Biochemist: This site mixes greasy and aromatic side chains with glutamines and charged residues, nearly all on helices. How does a nanobody cover the nonpolar parts while accommodating their polar neighbours? The target is YqfT, an uncharacterized protein from Bacillus subtilis.

Target sequence: MILFQRIILQRLNQATADDLLKYSKQYGISLTRSQAVEVANLLYGKNVNIFNESERMRLLKQVETITSKETAQTVNELFKQFTS

Starting nanobody: QVQLVETGGGLVQPGGSLRLSCTASGFTFSNFVMRWVRQAPGKGLEWLSGILFGGSHKTYADSVKGRFTISRDNAKNTLYLQMNSLQPDDTAVYFCAAIDFVLNFLSGDLDEYSYWGQGTQVTVSS

The predicted pose of the binder on its target:
């Protein structure tokens, strides 16, 4: 439903480093505080649309560079739950 | 009604092993992020391990990495924790937790759509 996508995008657009650390603990993502700051800089106020394949893949590559291939794969698995 | 029931706790000697199980009902198990959390006497909650939907993506706290193995059997609606090389410091109540990831994220409240079992006691003592 388009309404659910809009809420998801709003949550991502407002994500701070502290939010990302809380999400990481909640969902089992390995993330340090310095990584959370860098990832938050990719998201906060940037209006990234993860439902657009090109934008999503660009984001995941940046996350991989900041963290690891394993972490980026984990994040992608979470994103896939939104498109099911 | 979401239900989580932990089993497999008990008394074990230092260096021993236990396998915990958490049986789930009342929801589509494969849609949930599953976790193990423990609470030692007089301490707060300690997150131990998490496992995503299909079971291939697993994470561990440093305190248990290499000793504990999380797994899930989605056909049996069951989460497992294999605990090896147990030490007295591992004495705690062990909880299974389940998160409806999509609804939890949509709610904007980390406590919503998050469910807990009653816990099972693990005691490591000579």
């Amino acid at each position: 439903m388009i309404l659910f996508q809009r809420i998801i995008l709003q949550r991502l657009n407002q994500a701070t480093a502290d939010d990302l650390l809380k999400y990481s603990k909640q969902y089992g993502i390995s993330l340090t505080r310095s990584q959370a700051v860098e990832v938050a800089n990719l998201l906060y106020g940037k209006n990234v649309n993860i439902f657009n394949e090109s934008e999503r893949m660009r984001l995941l590559k940046q996350v991989e560079t900041i963290t690891s291939k394993e972490t980026a794969q984990t994040v992608n698995e979470l994103f896939k739950q939104f498109t099911s | 009604q979401v239900q989580l029931v932990e089993t497999g706790g008990g008394l074990v000697q230092p260096g021993g092993s236990l396998r915990l199980s958490c049986t789930a009902s009342g929801f589509t198990f494969s849609n949930f992020v599953m976790r193990w959390v423990r609470q030692a006497p007089g301490k707060g909650l300690e997150w131990l391990s998490g496992i995503l939907f299909g079971g291939s993506h697993k994470t561990y706290a440093d305190s248990v990495k290499g000793r504990f193995t999380i797994s899930r059997d989605n056909a049996k609606n069951t989460l497992y924790l294999q605990m090896n090389s147990l030490q007295p410091d591992d004495t705690a109540v062990y909880f299974c937790a389940a998160i409806d990831f999509v609804l939890n994220f949509l709610s904007g409240d980390l406590d919503e759509y998050s469910y807990w079992g009653q816990g099972t006691q693990v005691t490591v003592s000579s």

Structural biologist: We can compare mutants, each made from and judged against the best design so far. The structures and every shift in binding are computed predictions, unconfirmed by measurement. Numbering runs sequentially along each chain, without an antibody scheme.

Biochemist: What happens with H57Y+I99S? The binder's H57, in CDR2, lies against target Q73, T74 and E77, and its I99, in CDR3, against target Q26 and Y27.

Structural biologist: Predicted binding is about the same, so neither edit is kept. Y57 leaves T74 but hydrogen-bonds to E77, while S99 hydrogen-bonds to Q26 and still touches Y27. New polar contacts may offset lost packing.

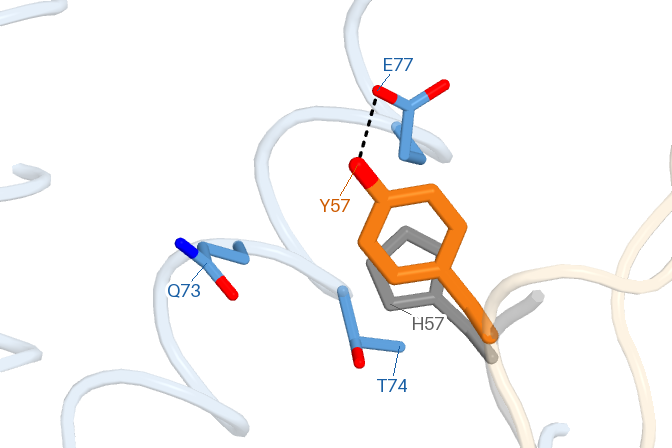
Close-up of H57Y, with the old side chain gray, the new one orange, and target Q73, T74 and E77 blue. Throughout, dashed lines are the polar contacts of just the one model drawn; some don't hold up in repeat predictions, and the text doesn't count them.

Biochemist: And L106I? This CDR3 leucine nestles against target F4, I7 and I8, with its backbone hydrogen-bonded to target R11.

Structural biologist: That is a predicted gain, and it carries forward. Isoleucine keeps the same partners, while binder L103 picks up target F4, and binder N104 and F105 add hydrogen bonds to target Q26 and Y27, respectively. Branching nearer the backbone may seat the loop better on this nonpolar patch.

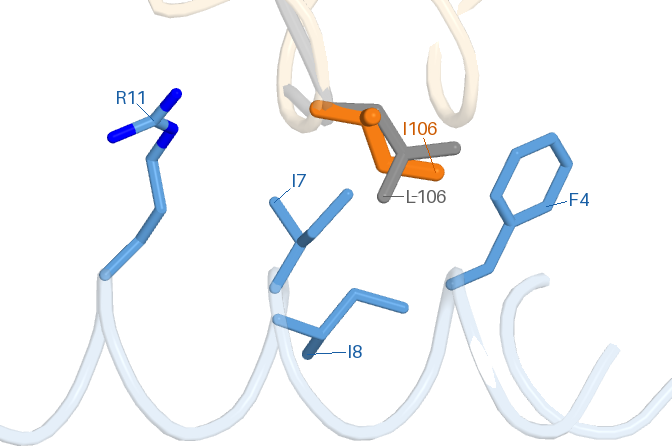
L106I beside target F4, I7, I8 and R11.

Biochemist: In CDR2, the ring of F53 rests on target E77, L78 and Q81. What does F53T do?

Structural biologist: It is predicted to weaken binding. Threonine touches and hydrogen-bonds to Q81 but no longer reaches E77 or L78. That bond probably cannot replace a broad nonpolar face against the helix.

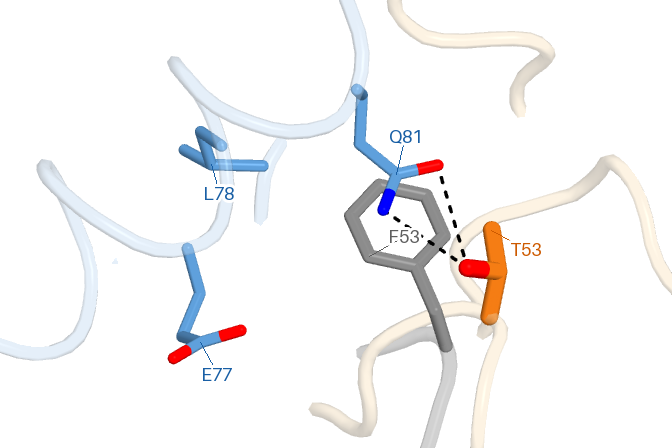
F53T with target E77, L78 and Q81.

Biochemist: What about H57Y alone, where the histidine meets target Q73, T74 and E77?

Structural biologist: This mutant gives a predicted loss. Tyrosine retains Q73 and E77, loses T74, and this time makes no hydrogen bond to E77. The larger ring may fit less comfortably, though contacts also shift elsewhere.

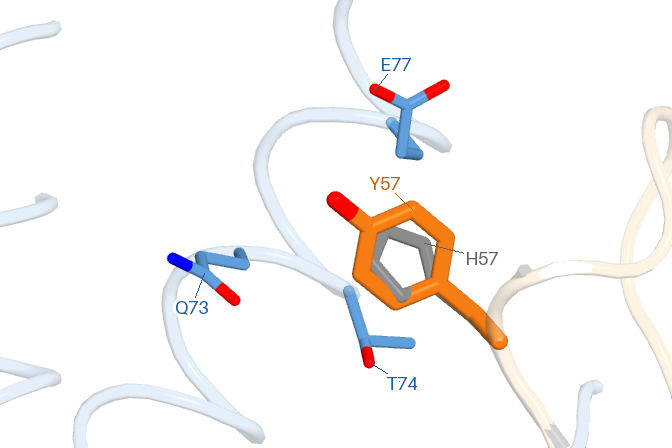
H57Y beside target Q73, T74 and E77.

Biochemist: G108 in CDR3 only grazes target R11. How does G108M fare?

Structural biologist: Little change is predicted, so glycine stays. Methionine lies against R11, but binder H57 loses target Q73 and E77, and binder N104 loses its bond to target Q26. These changes may cancel.

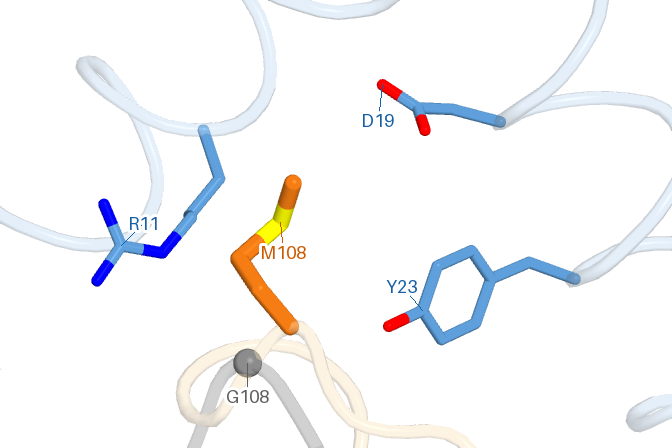
G108M with target R11, D19 and Y23.

Biochemist: Suppose H57N replaces the ring beside target Q73, T74 and E77 with an amide?

Structural biologist: The prediction is roughly neutral, and histidine remains. Asparagine contacts only T74, but hydrogen-bonds to it, which may make up for covering less of the helix.

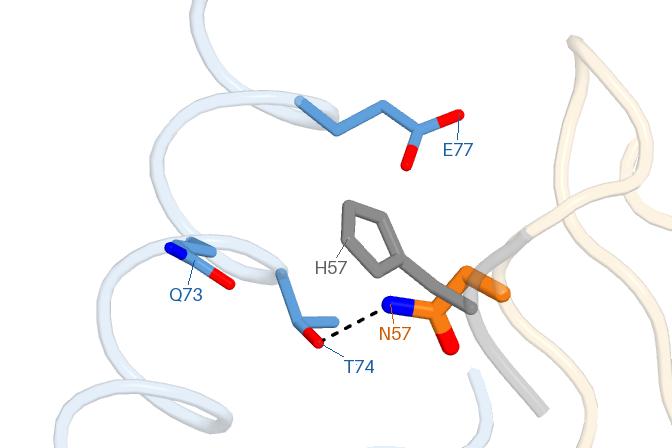
H57N near target Q73, T74 and E77.

Biochemist: In the best design so far, L103 of CDR3 touches target F4. What comes of L103F?

Structural biologist: A predicted loss. The phenylalanine finds no lasting target contact, and CDR2 contacts rearrange, with binder L52 leaving target L78. The rigid ring probably cannot sit where leucine does; two nearby aromatics need not stack.

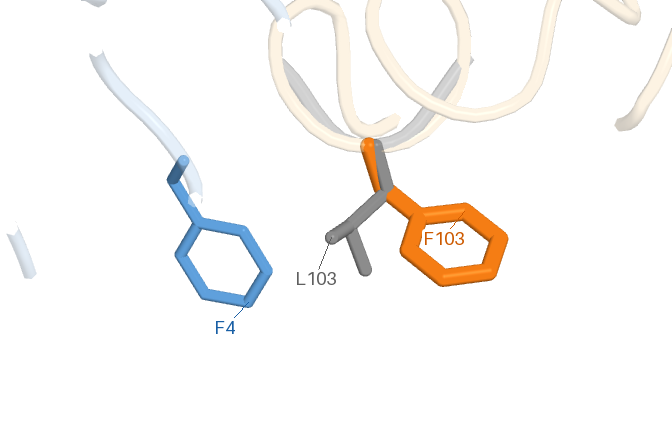
L103F with target F4.

Biochemist: How about H57A+I106V? The histidine contacts target Q73, T74 and E77, and the isoleucine covers target F4, I7 and I8.

Structural biologist: Together they are predicted to weaken binding greatly. Alanine keeps only T74. Valine retains its partners and the backbone bond to target R11, though binder F105 loses target L12. Trimming both side chains may loosen two patches at once, but neither edit can be singled out.

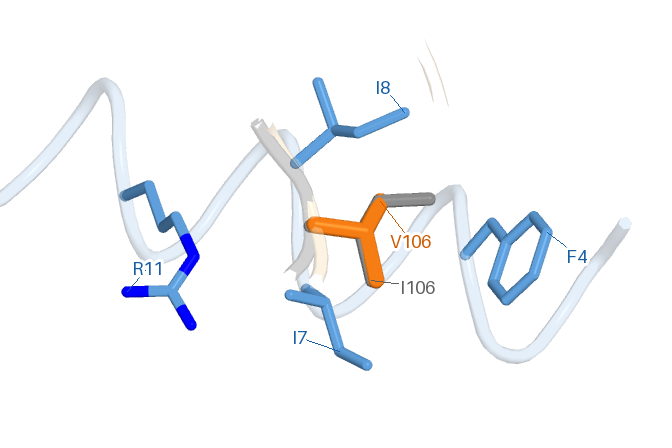
I106V beside target F4, I7, I8 and R11.

Biochemist: What of N31D+S114T? N31 in CDR1 just brushes target Q81, and S114 in CDR3 has no consistent target partner.

Structural biologist: The pair is predicted to strengthen binding, and both edits join L106I in the best design so far. D31 still only brushes Q81, and T114 hardly reaches target Q26. These contacts do not explain the gain or show which edit matters.

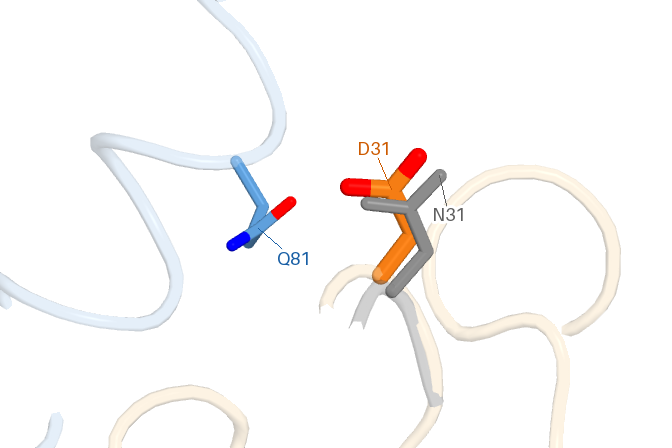
N31D with target Q81.

Biochemist: N104 in CDR3 hydrogen-bonds to target Q26 and Y27. What happens when N104Q lengthens it?

Structural biologist: Binding is expected to stay about level, so the edit is left out. Glutamine keeps both bonds and leans on Y27, while binder F105 loses its backbone bond to that tyrosine. Either amide seems able to serve here.

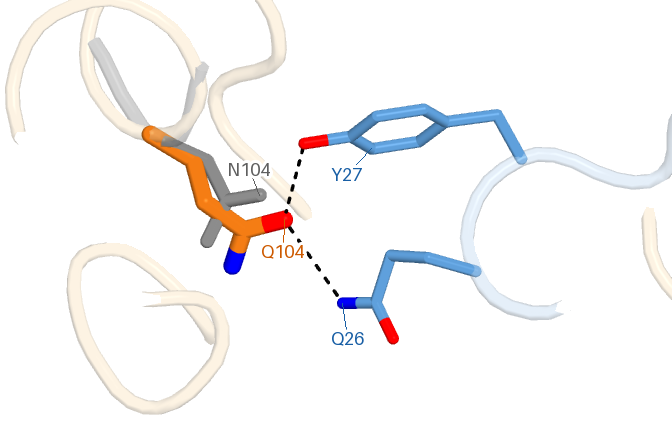
N104Q beside target Q26 and Y27.

Biochemist: F53Y adds a hydroxyl to the ring lying on target E77, L78 and Q81. What follows?

Structural biologist: The result is a predicted loss. Tyrosine keeps L78 and Q81 but not E77, and binder I106 loses its backbone bond to target R11. Accommodating the hydroxyl may shift the ring and the wider fit.

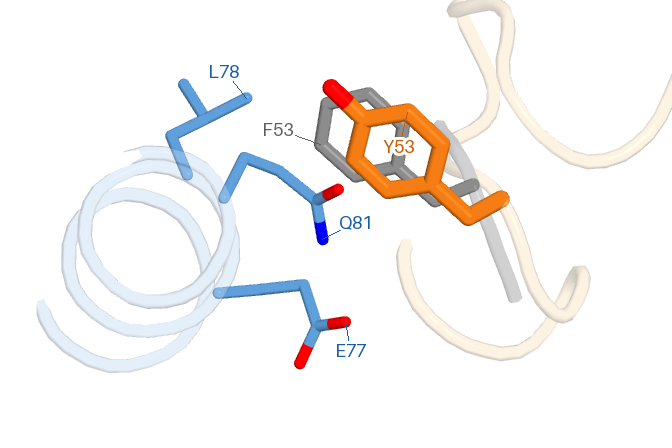
F53Y with target E77, L78 and Q81.

Biochemist: And L110P in CDR3? The leucine touches target Q26 and hydrogen-bonds to it through the backbone.

Structural biologist: No appreciable change is predicted, and leucine stays. Proline preserves the backbone bond and rests against target K22 instead. That bond may matter more than the exact side chain.

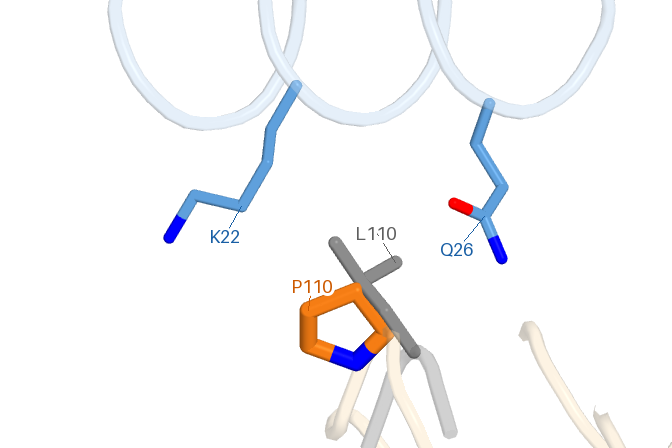
L110P near target K22 and Q26.

Biochemist: What does H57Y+I99L do? In the best design so far, H57 is modelled against target T74, hydrogen-bonding to it and to the backbone of target G28, while I99 touches target Q26.

Structural biologist: Predicted binding hardly moves, so neither is adopted. Y57 trades those bonds for packing along target Q73, T74 and E77, and L99 reaches target Y27 as well as Q26. Both pairings with a position 99 edit avoid the loss predicted for H57Y alone, which hints at compensation, but the backgrounds differ.

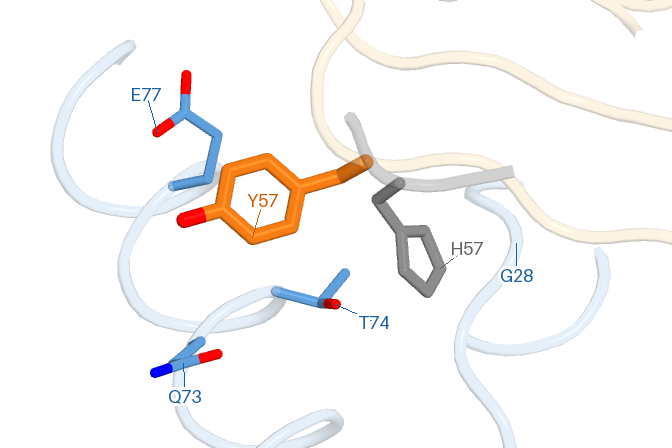
H57Y with target G28, Q73, T74 and E77.

Biochemist: S30 in CDR1 makes only glancing contact with target Q81. How about S30H?

Structural biologist: It is neutral in the prediction and is not kept. Histidine also scarcely meets Q81, so this position is probably too peripheral for the ring to contribute.

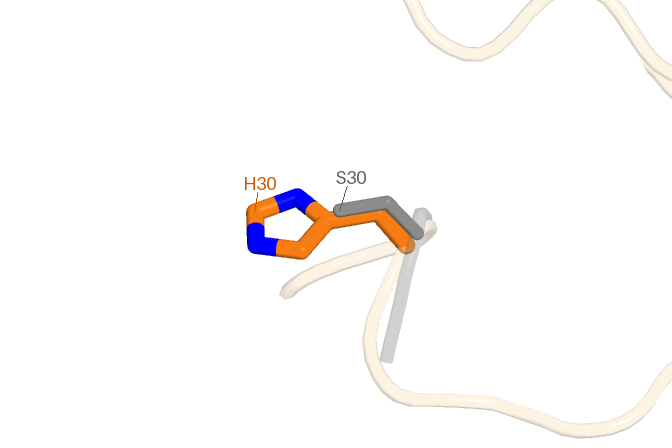
S30H, with no target residue near enough to draw.

Biochemist: How does H57N behave in this background, where the histidine bonds to target T74 and G28?

Structural biologist: Again predicted binding is essentially unchanged, and histidine stays. Asparagine holds on to T74 and exchanges the G28 bond for one to target E77, plausibly an even trade.

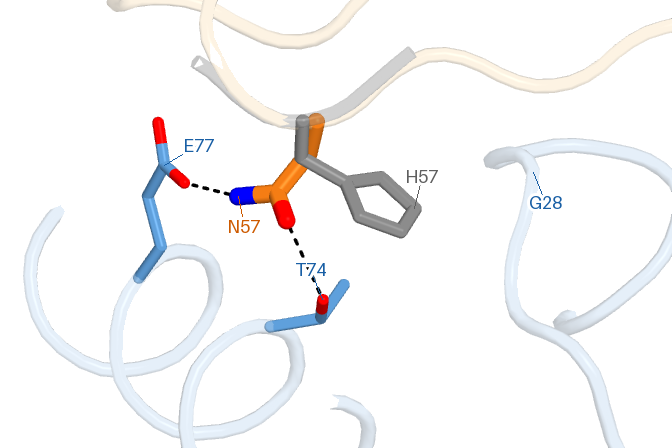
H57N beside target G28, T74 and E77.

Biochemist: What if N104T removes the amide that bonds to target Q26 and Y27?

Structural biologist: The mutant is predicted to bind about as well, and is not carried forward. Threonine loses both bonds and only skims those residues, while binder V33 gains contact with Y27. The bonds may bring little net benefit, since water can also satisfy such groups.

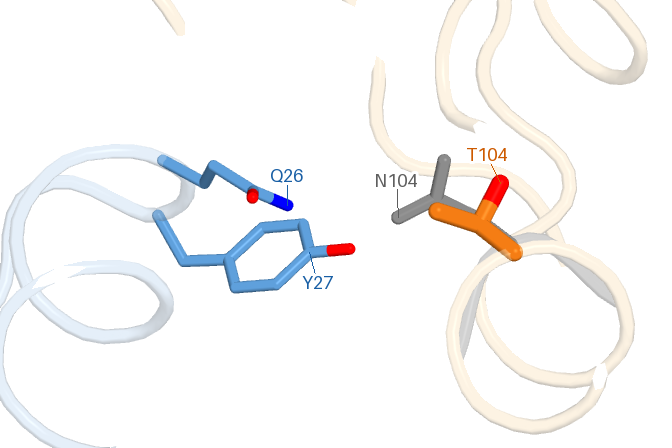
N104T with target Q26 and Y27.

Biochemist: And F53Q, putting a flexible amide where the ring meets target E77, L78 and Q81?

Structural biologist: That brings a large predicted loss. Glutamine touches only Q81. As with threonine and tyrosine, a more polar side chain seems a poor substitute for phenylalanine, although the contacts do not explain why this loss is larger.

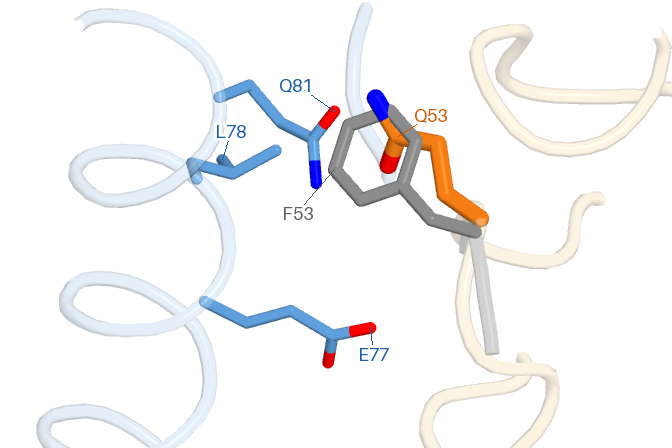
F53Q near target E77, L78 and Q81.

Biochemist: I106L restores leucine where isoleucine sits on target F4, I7 and I8. What is the effect?

Structural biologist: It is predicted to weaken binding slightly, so isoleucine stays. The local partners and the backbone bond to target R11 persist, but binder L103 leaves F4 and binder F105 loses its backbone bond to target Y27. This fits the idea that isoleucine helps position its neighbours.

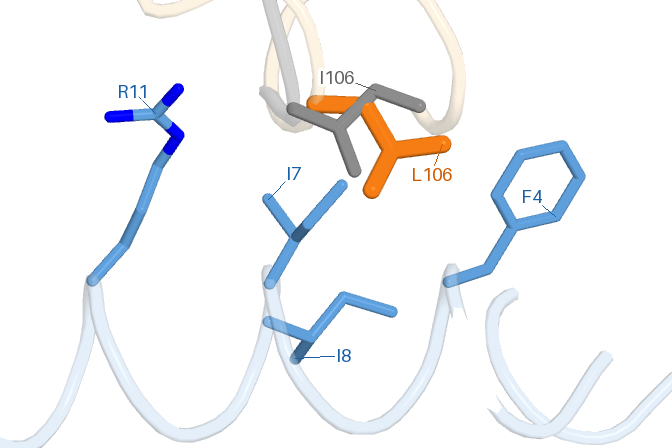
I106L with target F4, I7, I8 and R11.

Biochemist: G55 in CDR2 has no persistent contact with the target. What about G55N?

Structural biologist: There is a slight predicted gain, and the edit is kept. Asparagine has no steady partner on the target either, so the contacts offer no explanation.

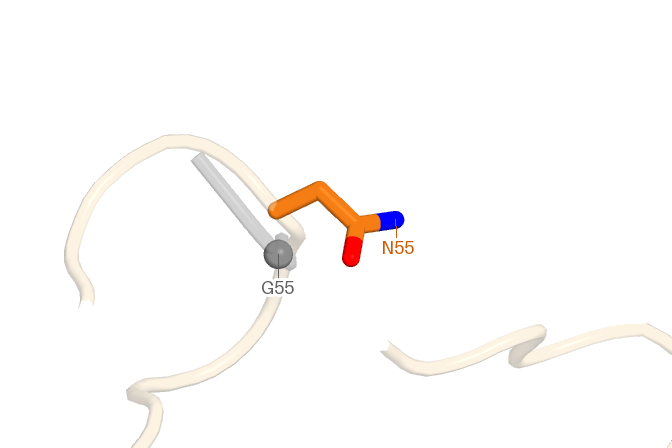
G55N, with no target residue close enough to show.

Biochemist: Which design comes out best overall?

Structural biologist: The one carrying N31D+G55N+L106I+S114T, a large predicted gain over the start, with a confidently modelled interface.

Its sequence: QVQLVETGGGLVQPGGSLRLSCTASGFTFSDFVMRWVRQAPGKGLEWLSGILFGNSHKTYADSVKGRFTISRDNAKNTLYLQMNSLQPDDTAVYFCAAIDFVLNFISGDLDEYTYWGQGTQVTVSS

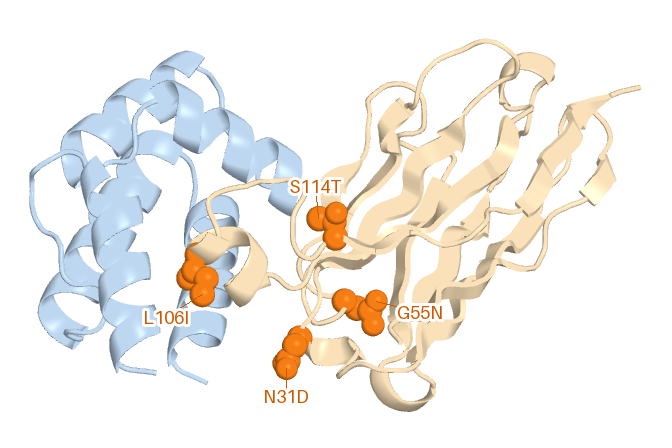
The whole final complex, with the target pale blue, the binder pale orange, and side chains that differ from the start as orange spheres.

Biochemist: So what does this target want from a binder?

Structural biologist: The predictions favor a nonpolar core supplied mostly by CDR3. Binder F101 and V102 cover target Q81 and F82, with F101 also reaching Y27 and L78, while binder F105 lies among target I8, R11, L12, Y23 and F82. Those positions are never edited, so their importance is inferred from contacts. Against the target's F4, I7 and I8 patch, the preference is for isoleucine over leucine at binder position 106, and leucine over phenylalanine at 103. In CDR2, position 53 favors phenylalanine against target L78 and Q81.

Around that core, the CDR3 backbone hydrogen-bonds to target R11, Q26 and Y27, and side chains have more latitude. Binder position 57 accepts histidine or asparagine, 104 accepts asparagine, glutamine or threonine, and 110 accepts leucine or proline. N31D+S114T and, slightly, G55N are favored for reasons the contacts leave open.

The predictions argue against polar replacements for binder F53, even tyrosine, and against L103F, H57Y alone, or shrinking 57 and 106 together. They favor preserving the close nonpolar fit over trading it for an extra hydrogen bond.